The target is a Retrotransposon Copia-like N-terminal domain-containing protein from the flowering plants (Mesangiospermae). Its site is a surface built from several helices and the loops beside them, and the binder is a 94-residue minibinder.

Target sequence: MSSSSSAVELSPSLDPVSPYYLHHSDHHGSVTVSSELTSSNYVLWSRSFLLALSIRNKTCFMDGTIKEPAMDDALHGAWMRCNNLIVAWLLRSISPPIASIVFYISSASQIWDTLKKRFSQSDDSRICNLQLSLSTITQGTRIVDAYCIELTGIWEDVENVTRTVSRFFLKRNKKTVFKFINGLNESFSTLKSQVMVMKPFPNLDEVYNLA

Starting binder sequence: SEEVYRFGPFEVRIYEEDGKLVVRIRNLKTGEETVVRASPDAEVMIRHLEVAKIEGPPEDEEEELARNGLPLIVIVKDGDDVQMFIYVFRADDN

Computed backbone of the complex, before any changes:
Amino acid sequence: MSSSSSAVELSPSLDPVSPYYLHHSDHHGSVTVSSELTSSNYVLWSRSFLLALSIRNKTCFMDGTIKEPAMDDALHGAWMRCNNLIVAWLLRSISPPIASIVFYISSASQIWDTLKKRFSQSDDSRICNLQLSLSTITQGTRIVDAYCIELTGIWEDVENVTRTVSRFFLKRNKKTVFKFINGLNESFSTLKSQVMVMKPFPNLDEVYNLA
Amino acid sequence: SEEVYRFGPFEVRIYEEDGKLVVRIRNLKTGEETVVRASPDAEVMIRHLEVAKIEGPPEDEEEELARNGLPLIVIVKDGDDVQMFIYVFRADDN
Repeated sequence: MSSSSSAVELSPSLDPVSPYYLHHSDHHGSVTVSSELTSSNYVLWSRSFLLALSIRNKTCFMDGTIKEPAMDDALHGAWMRCNNLIVAWLLRSISPPIASIVFYISSASQIWDTLKKRFSQSDDSRICNLQLSLSTITQGTRIVDAYCIELTGIWEDVENVTRTVSRFFLKRNKKTVFKFINGLNESFSTLKSQVMVMKPFPNLDEVYNLA
Repeated sequence: SEEVYRFGPFEVRIYEEDGKLVVRIRNLKTGEETVVRASPDAEVMIRHLEVAKIEGPPEDEEEELARNGLPLIVIVKDGDDVQMFIYVFRADDN
């Protein structure tokens, strides 16, 4: 059994831009999340964990981009090291009762999928409630600041859920300006008209500053 | 009866004493130990995450441990009371 072994074919574990590279700071305890996974916080936990992986260039071990190589592949050892570090990071980031459920799963991506399947069901209900809230929110009797704060909070929660379900490298520059201005009271009718004709079309911060 | 496991410099002993399950995790190099006492029905779960050696020279022993250290993970589950301990050591430690 042979593998590629030319002079420019250094092990990816030695190439700093490779996802297989382990920096000095990448050890079993280097990943921390603000709150360990419980039955009630999957969306926030998963966002925090994926961010920590992204900083360390390790997300491709979780999203299906890198799979376990064949046993005779030159990369199998490097893959095992990265996988096992991510397993250690996962187990440290989840509450001990949950860790005991997934403890013997050898693959980090399989642990991830198991946690997603088991705990994201509350997220489905939350997604439905957030989508309903987004579709029905208006300024009503509130001052603009209160409306903006609530809308922004709902939108951020929707983006967090979307990022968790989708690959987090997807573009997230969506303008919510139409939703914001369509929800404003008629006392802001001049602002609504102004925004609709602006070139270039403004972002949400620019619209908020005009109100 | 007593169960004894060895992972590099760590020795994990599991036995009953005075109606309790005792889990004793000792680092034989440093003499440091952790002792957990639980009900006799408690579950002890042990996982040692083996990895292939990362190629290339580290600059010092701290970098060597960071790059090639192997975690040992011990869970003691006593009903709803679950404790988890994580240790790291070099593959060639005794």

Every complex described here is a computed model, and every outcome is a prediction drawn from those models, not a measurement. Mutations are always in the binder, and each trial is compared with the parent sequence, meaning the best design so far.

The first trial combines E62F, in helix 1, with M84R, on strand 7. The starting design has no reliable placement on the target, so neither old residue has contacts to assign. The pair is predicted to strengthen binding and is carried forward. Binder R84 forms a salt bridge with target E36, hydrogen-bonds to the backbone of target L91 and I94, and rests against target P96, while binder F62 finds no consistent partner. Arginine offers charge and hydrogen-bond donors that methionine lacks, which suggests an anchoring role, although this trial cannot separate the two mutations.

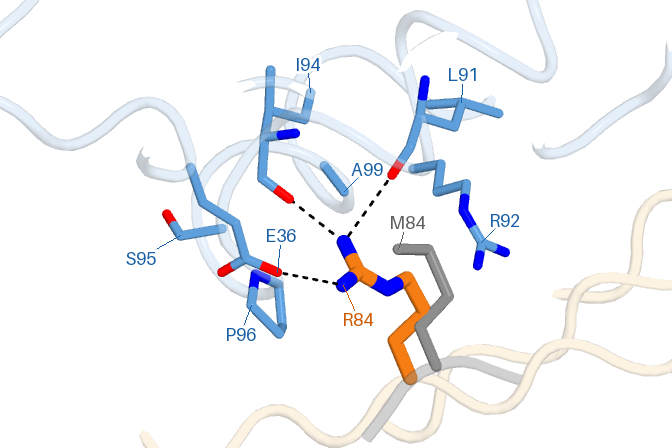
M84R beside target E36, L91, I94 and P96, with the old side chain gray, the new one orange and target residues blue. Only one of the repeated predictions is pictured each time, with dashes for its possible hydrogen bonds; the description keeps to bonds found in a majority of the models.

Trial 2 makes R47Y and E50Q on strand 5, and I54P in a loop. Binder R47 hydrogen-bonds to the backbone of target F103 and I105, binder E50 has a backbone hydrogen bond to target N84, and binder I54 leans on target H24. The set is computed to be strongly unfavorable, leaving no dependable pose. Tyrosine probably cannot reproduce arginine's hydrogen bonds, though proline could also distort the loop.

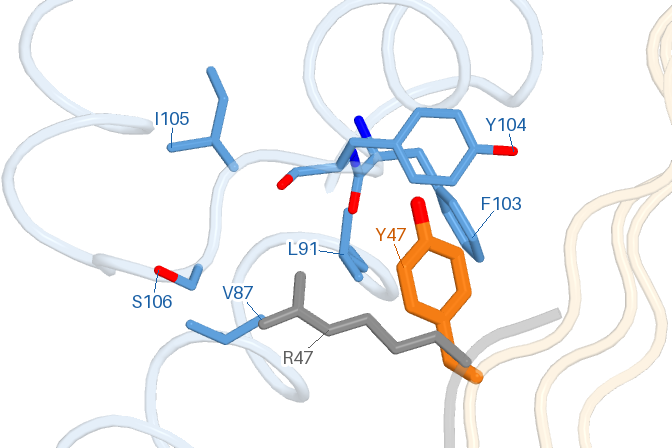
R47Y overlaid on the parent pose, near target F103, Y104 and I105.

In trial 3 the only mutation is A52E, at a loop alanine lying against target R81. It is expected to hurt considerably, and the placement becomes uncertain. A glutamate beside an arginine looks attractive, so the contacts do not explain this. Perhaps the loop, as this parent holds it, cannot accommodate the longer side chain.

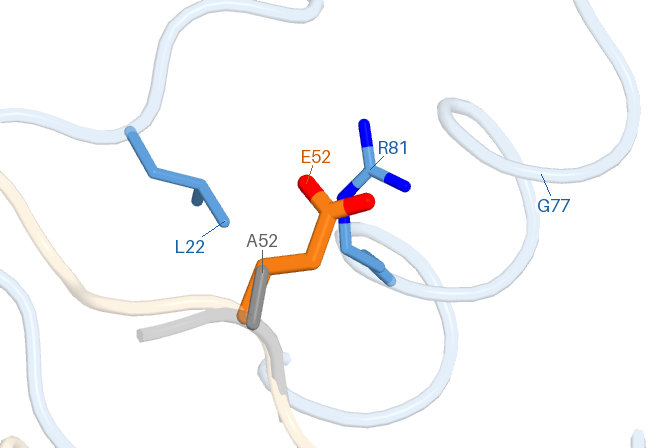
A52E overlaid on the parent pose, near target L22, G77 and R81.

Trial 4 alters strand 5 with I46Y, R47H and E50D. Binder I46 only grazes target F103, whereas the other two positions hydrogen-bond to the target. The variant underperforms badly in silico and has no well-defined pose. Histidine may be too short to reach the backbone groups that arginine engages, but the other mutations could share the blame.

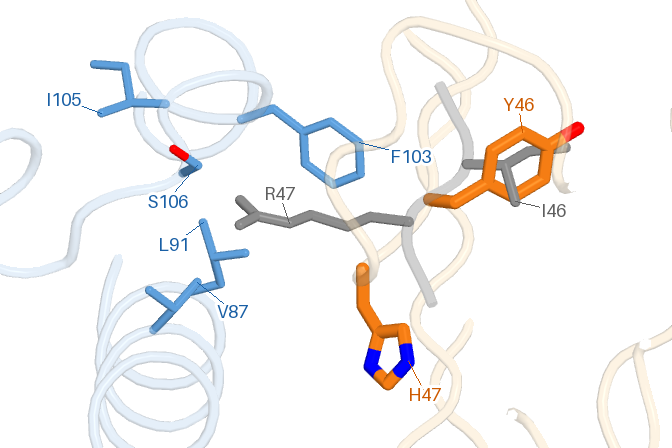
R47H and I46Y overlaid on the parent pose, near target L91, F103 and I105.

Trial 5 pairs E55R, at a loop position with no consistent contact, with E63W, at a helix position that brushes target H24. These are predicted to be highly deleterious, and the binder no longer docks convincingly. Such sparse contacts offer little explanation; removing two negative charges or adding a bulky ring might disturb this region.

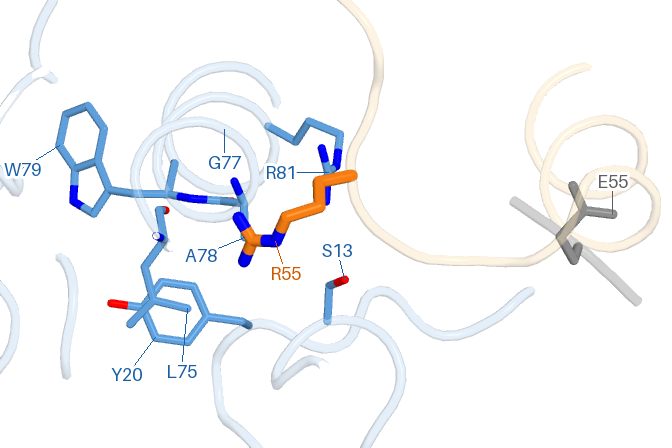
E55R overlaid on the parent pose, near target Y20, W79 and R81.

Trial 6 makes R84L alone, replacing the arginine that links target E36 to the backbone of target L91 and I94. It is predicted to weaken binding greatly, and no reliable pose remains. Leucine can supply neither the salt bridge nor the side-chain hydrogen bonds, so this position appears to need arginine's polar head.

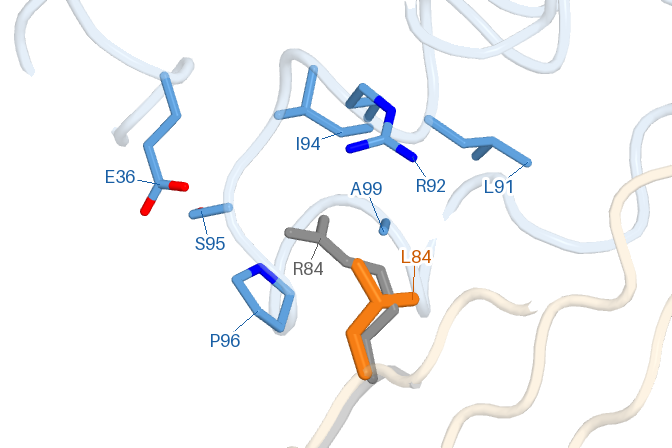
R84L beside target E36, L91, I94 and P96.

Trial 7 introduces V82I and V88T on strand 7. Binder V82 sits against target P96 and P97, and binder V88 against target H28. The pair is computed to be unfavorable, with the pose left in doubt. An extra carbon may crowd the rigid prolines, or threonine's hydroxyl may suit its surroundings less well than a methyl group.

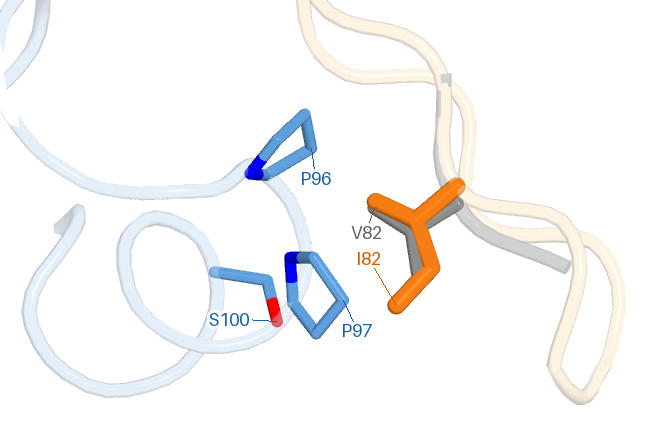
V82I beside target P96, P97 and S100.

In trial 8, E50P changes the residue whose backbone bonds to target N84, and V82L changes the valine facing target P96 and P97. Together they are expected to hurt severely, and the binder cannot be placed with confidence. Proline lacks an amide hydrogen and fits strands poorly, while leucine, like isoleucine, may be too large here.

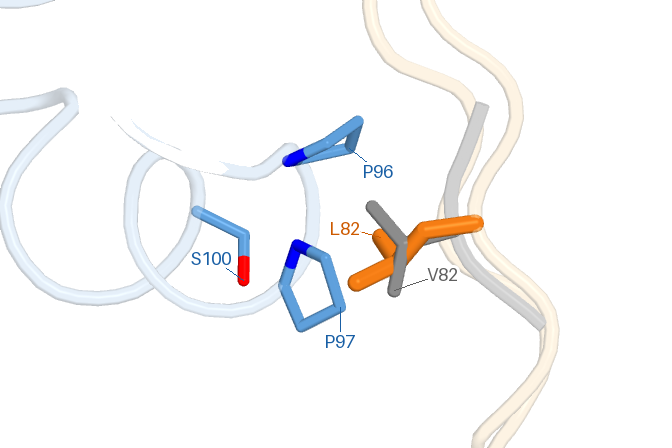
V82L overlaid on the parent pose, near target P96, P97 and S100.

Trial 9 joins V44M, at a strand 5 residue that skims target Y104, to R84L, at the partner of target E36. The variant underperforms by a wide margin in silico and lacks a settled pose. Losing the arginine is already enough to do this in trial 6, and the methionine provides no rescue.

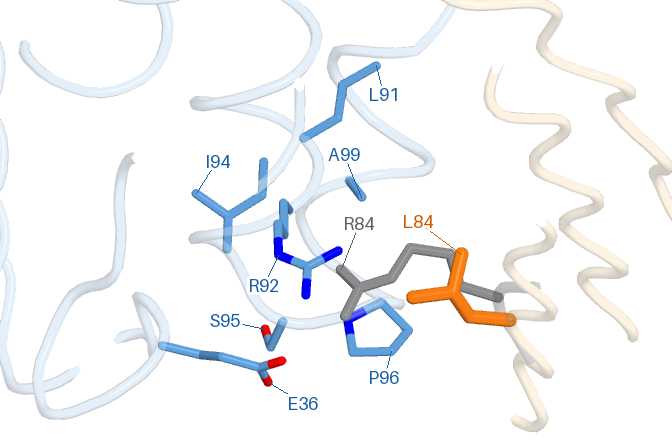
R84L overlaid on the parent pose, near target E36, I94 and P96.

Trial 10 makes I75L on strand 6, where isoleucine contacts target A99, S100 and F103. This is computed to be strongly favorable, and it enters the parent sequence. Leucine touches the same three residues, so new partners do not account for the gain. Moving the branch one carbon away from the backbone probably gives a better fit to this largely nonpolar patch.

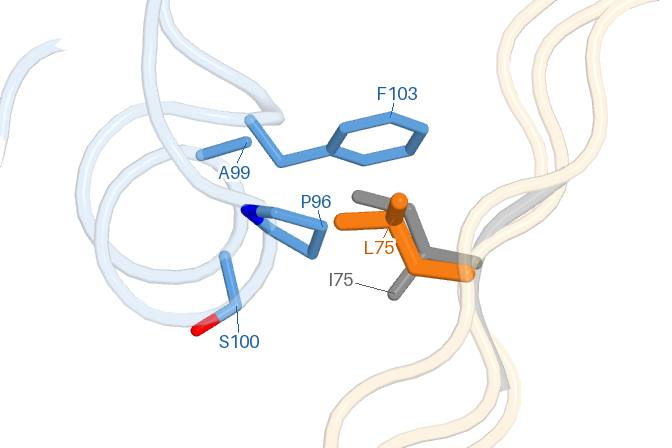
I75L beside target A99, S100 and F103.

Trial 11 combines M45Q and F62Q. Binder M45, on strand 5, lies across target S100, F103 and Y104, and in the current parent binder F62 rests on target L22, H23 and H24. The mutations are predicted to weaken binding sharply, leaving no trustworthy pose. Both trade a hydrophobic side chain for a polar amide, which likely costs packing at one or both sites.

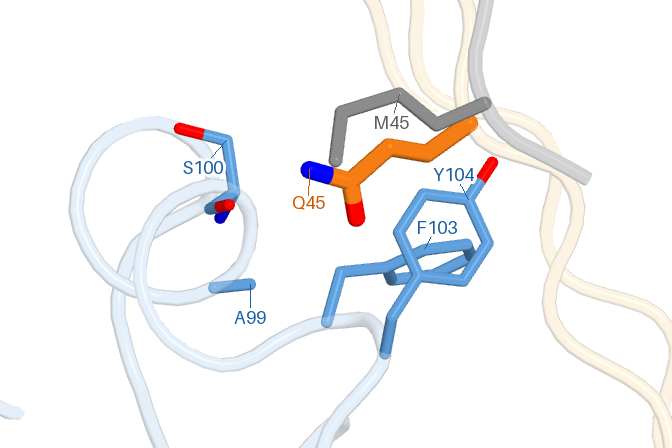
M45Q overlaid on the parent pose, near target S100, F103 and Y104.

Trial 12 makes F62N and L65M in helix 1, and K77L on strand 6. The phenylalanine covers target L22 through H24, while the leucine and lysine make only glancing contact with target H24 and S100, respectively. The set is predicted to be very deleterious, and the docking is again unresolved. Loss of the aromatic ring is a plausible cause, though it is not isolated.

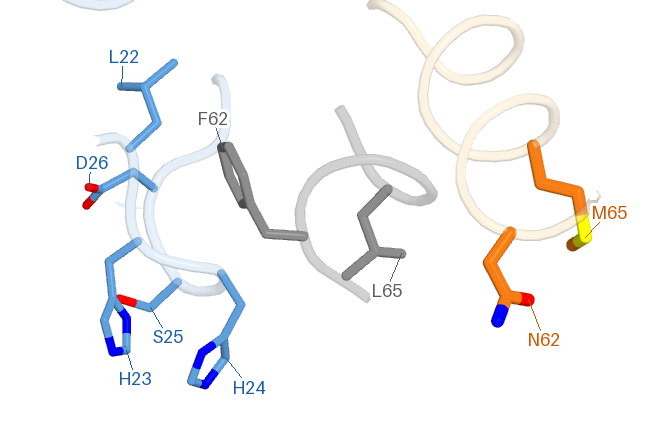
F62N and L65M overlaid on the parent pose, near target L22, H23 and H24.

Trial 13 brings together the loop mutations A52E and K53E with P71V on strand 6. In this parent, binder A52 just brushes target R81, binder K53 has no regular partner, and binder P71 lies against target H28. The variant outperforms the parent sequence by a large margin in silico, and all three mutations are kept.

The pose shifts. Binder E52 now nestles among target L22, R81, C82 and L85, forms a salt bridge with target K58, and shares a backbone-to-backbone hydrogen bond with target R81. Binder E53 and V71 only graze target L22 and A88, respectively. Nearby, binder E50 gains a salt bridge with target R81 and binder V51 meets target N84, while binder V88 leaves target H28. Since A52E alone is unfavorable in trial 3, its value seems to depend on context. K53E, P71V or the inherited I75L may permit the arrangement in which the glutamate fits.

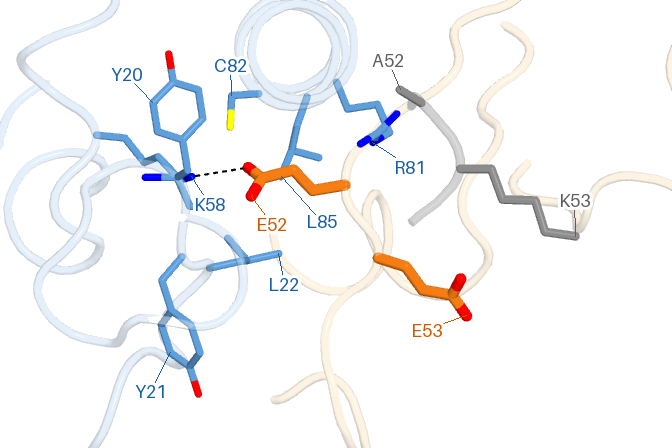
A52E and K53E near target L22, K58, R81, C82 and L85, with the old binder overlaid on the new pose.

Trial 14 makes V51A in the loop, and E61D and F62V in helix 1. Binder V51 contacts target N84 and L85, and binder E61 pairs with target R92. Binder F62 now sits among target V33, F49, A52 and W89. The combination is computed to be strongly unfavorable. The pose moves, with binder A51 and V62 making only faint contacts and binder D61 none that persists. Binder E50 and E52 lose their salt bridges too, and contacts gained at target V87 and H28 do not compensate. The shorter side chains probably cannot hold the parent's arrangement.

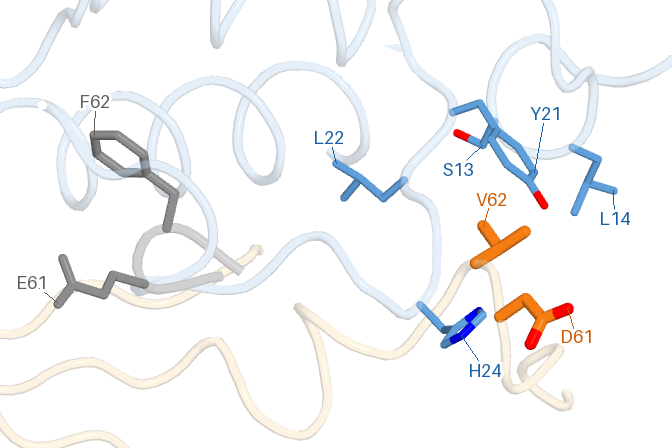
F62V and E61D near target Y21, L22 and H24, with the old binder overlaid on the new pose.

Trial 15 pairs E50Q, at the glutamate bridging to target R81, with K77E, at a lysine that skims target S100. The pair is expected to hurt. Binder Q50 keeps the backbone hydrogen bond to target N84 but loses the salt bridge, and binder E77 remains peripheral. Binder E52 also lets go of target K58 and C82, and binder I54 of target H24. The charge at binder position 50 may help seat the whole loop, although K77E could contribute.

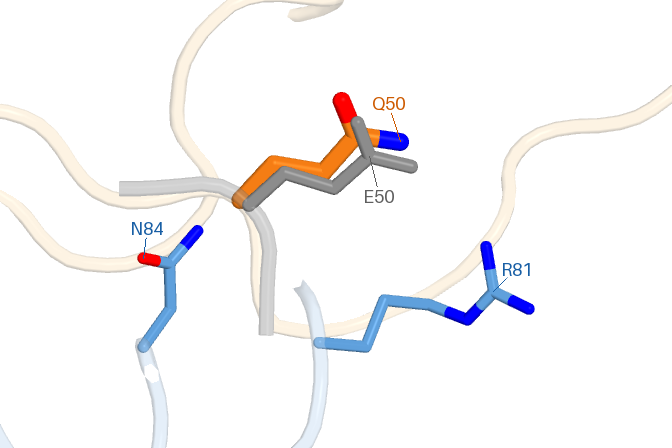
E50Q beside target R81 and N84.

The best design overall comes from trial 13. It carries A52E, K53E, E62F, P71V, I75L and M84R, far outperforms the start in silico, and has a confidently modelled interface.

Final binder sequence: SEEVYRFGPFEVRIYEEDGKLVVRIRNLKTGEETVVRASPDAEVMIRHLEVEEIEGPPEDEFEELARNGLVLIVLVKDGDDVQRFIYVFRADDN

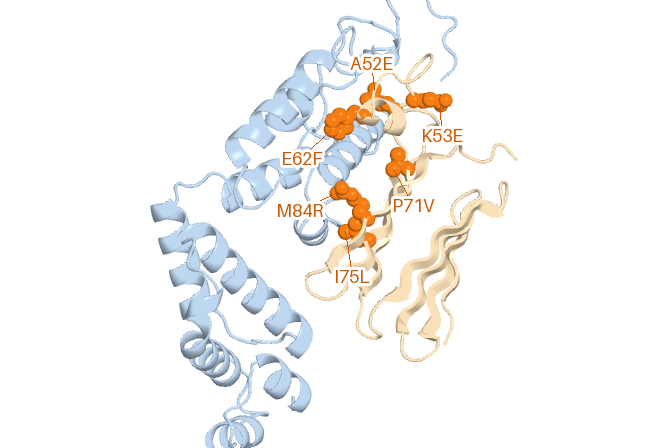
The final complex, with the target pale blue, the binder pale orange and side chains that differ from the start as orange spheres.

The predictions favor a binder that combines well-placed charges with close hydrophobic packing. The clearest evidence, from single mutations, supports arginine at binder position 84, reaching target E36 and nearby backbone, and leucine at binder position 75, against target A99, S100 and F103.

Combined mutations and modelled contacts suggest the rest. Binder R47 supplies hydrogen bonds to the target backbone, and binder E50, E52 and E61 pair with target R81, K58 and R92, respectively, although E52 is favored only alongside the accompanying mutations. The nonpolar contacts call for aromatic binder F62 beside target F49 and W89, binder M45 over target F103 and Y104, and compact valines at binder positions 51 and 82. The models argue against replacing either arginine, neutralizing or shortening the paired glutamates, making the hydrophobic contacts polar, enlarging binder V82, or putting proline into strand 5 or the loop after it.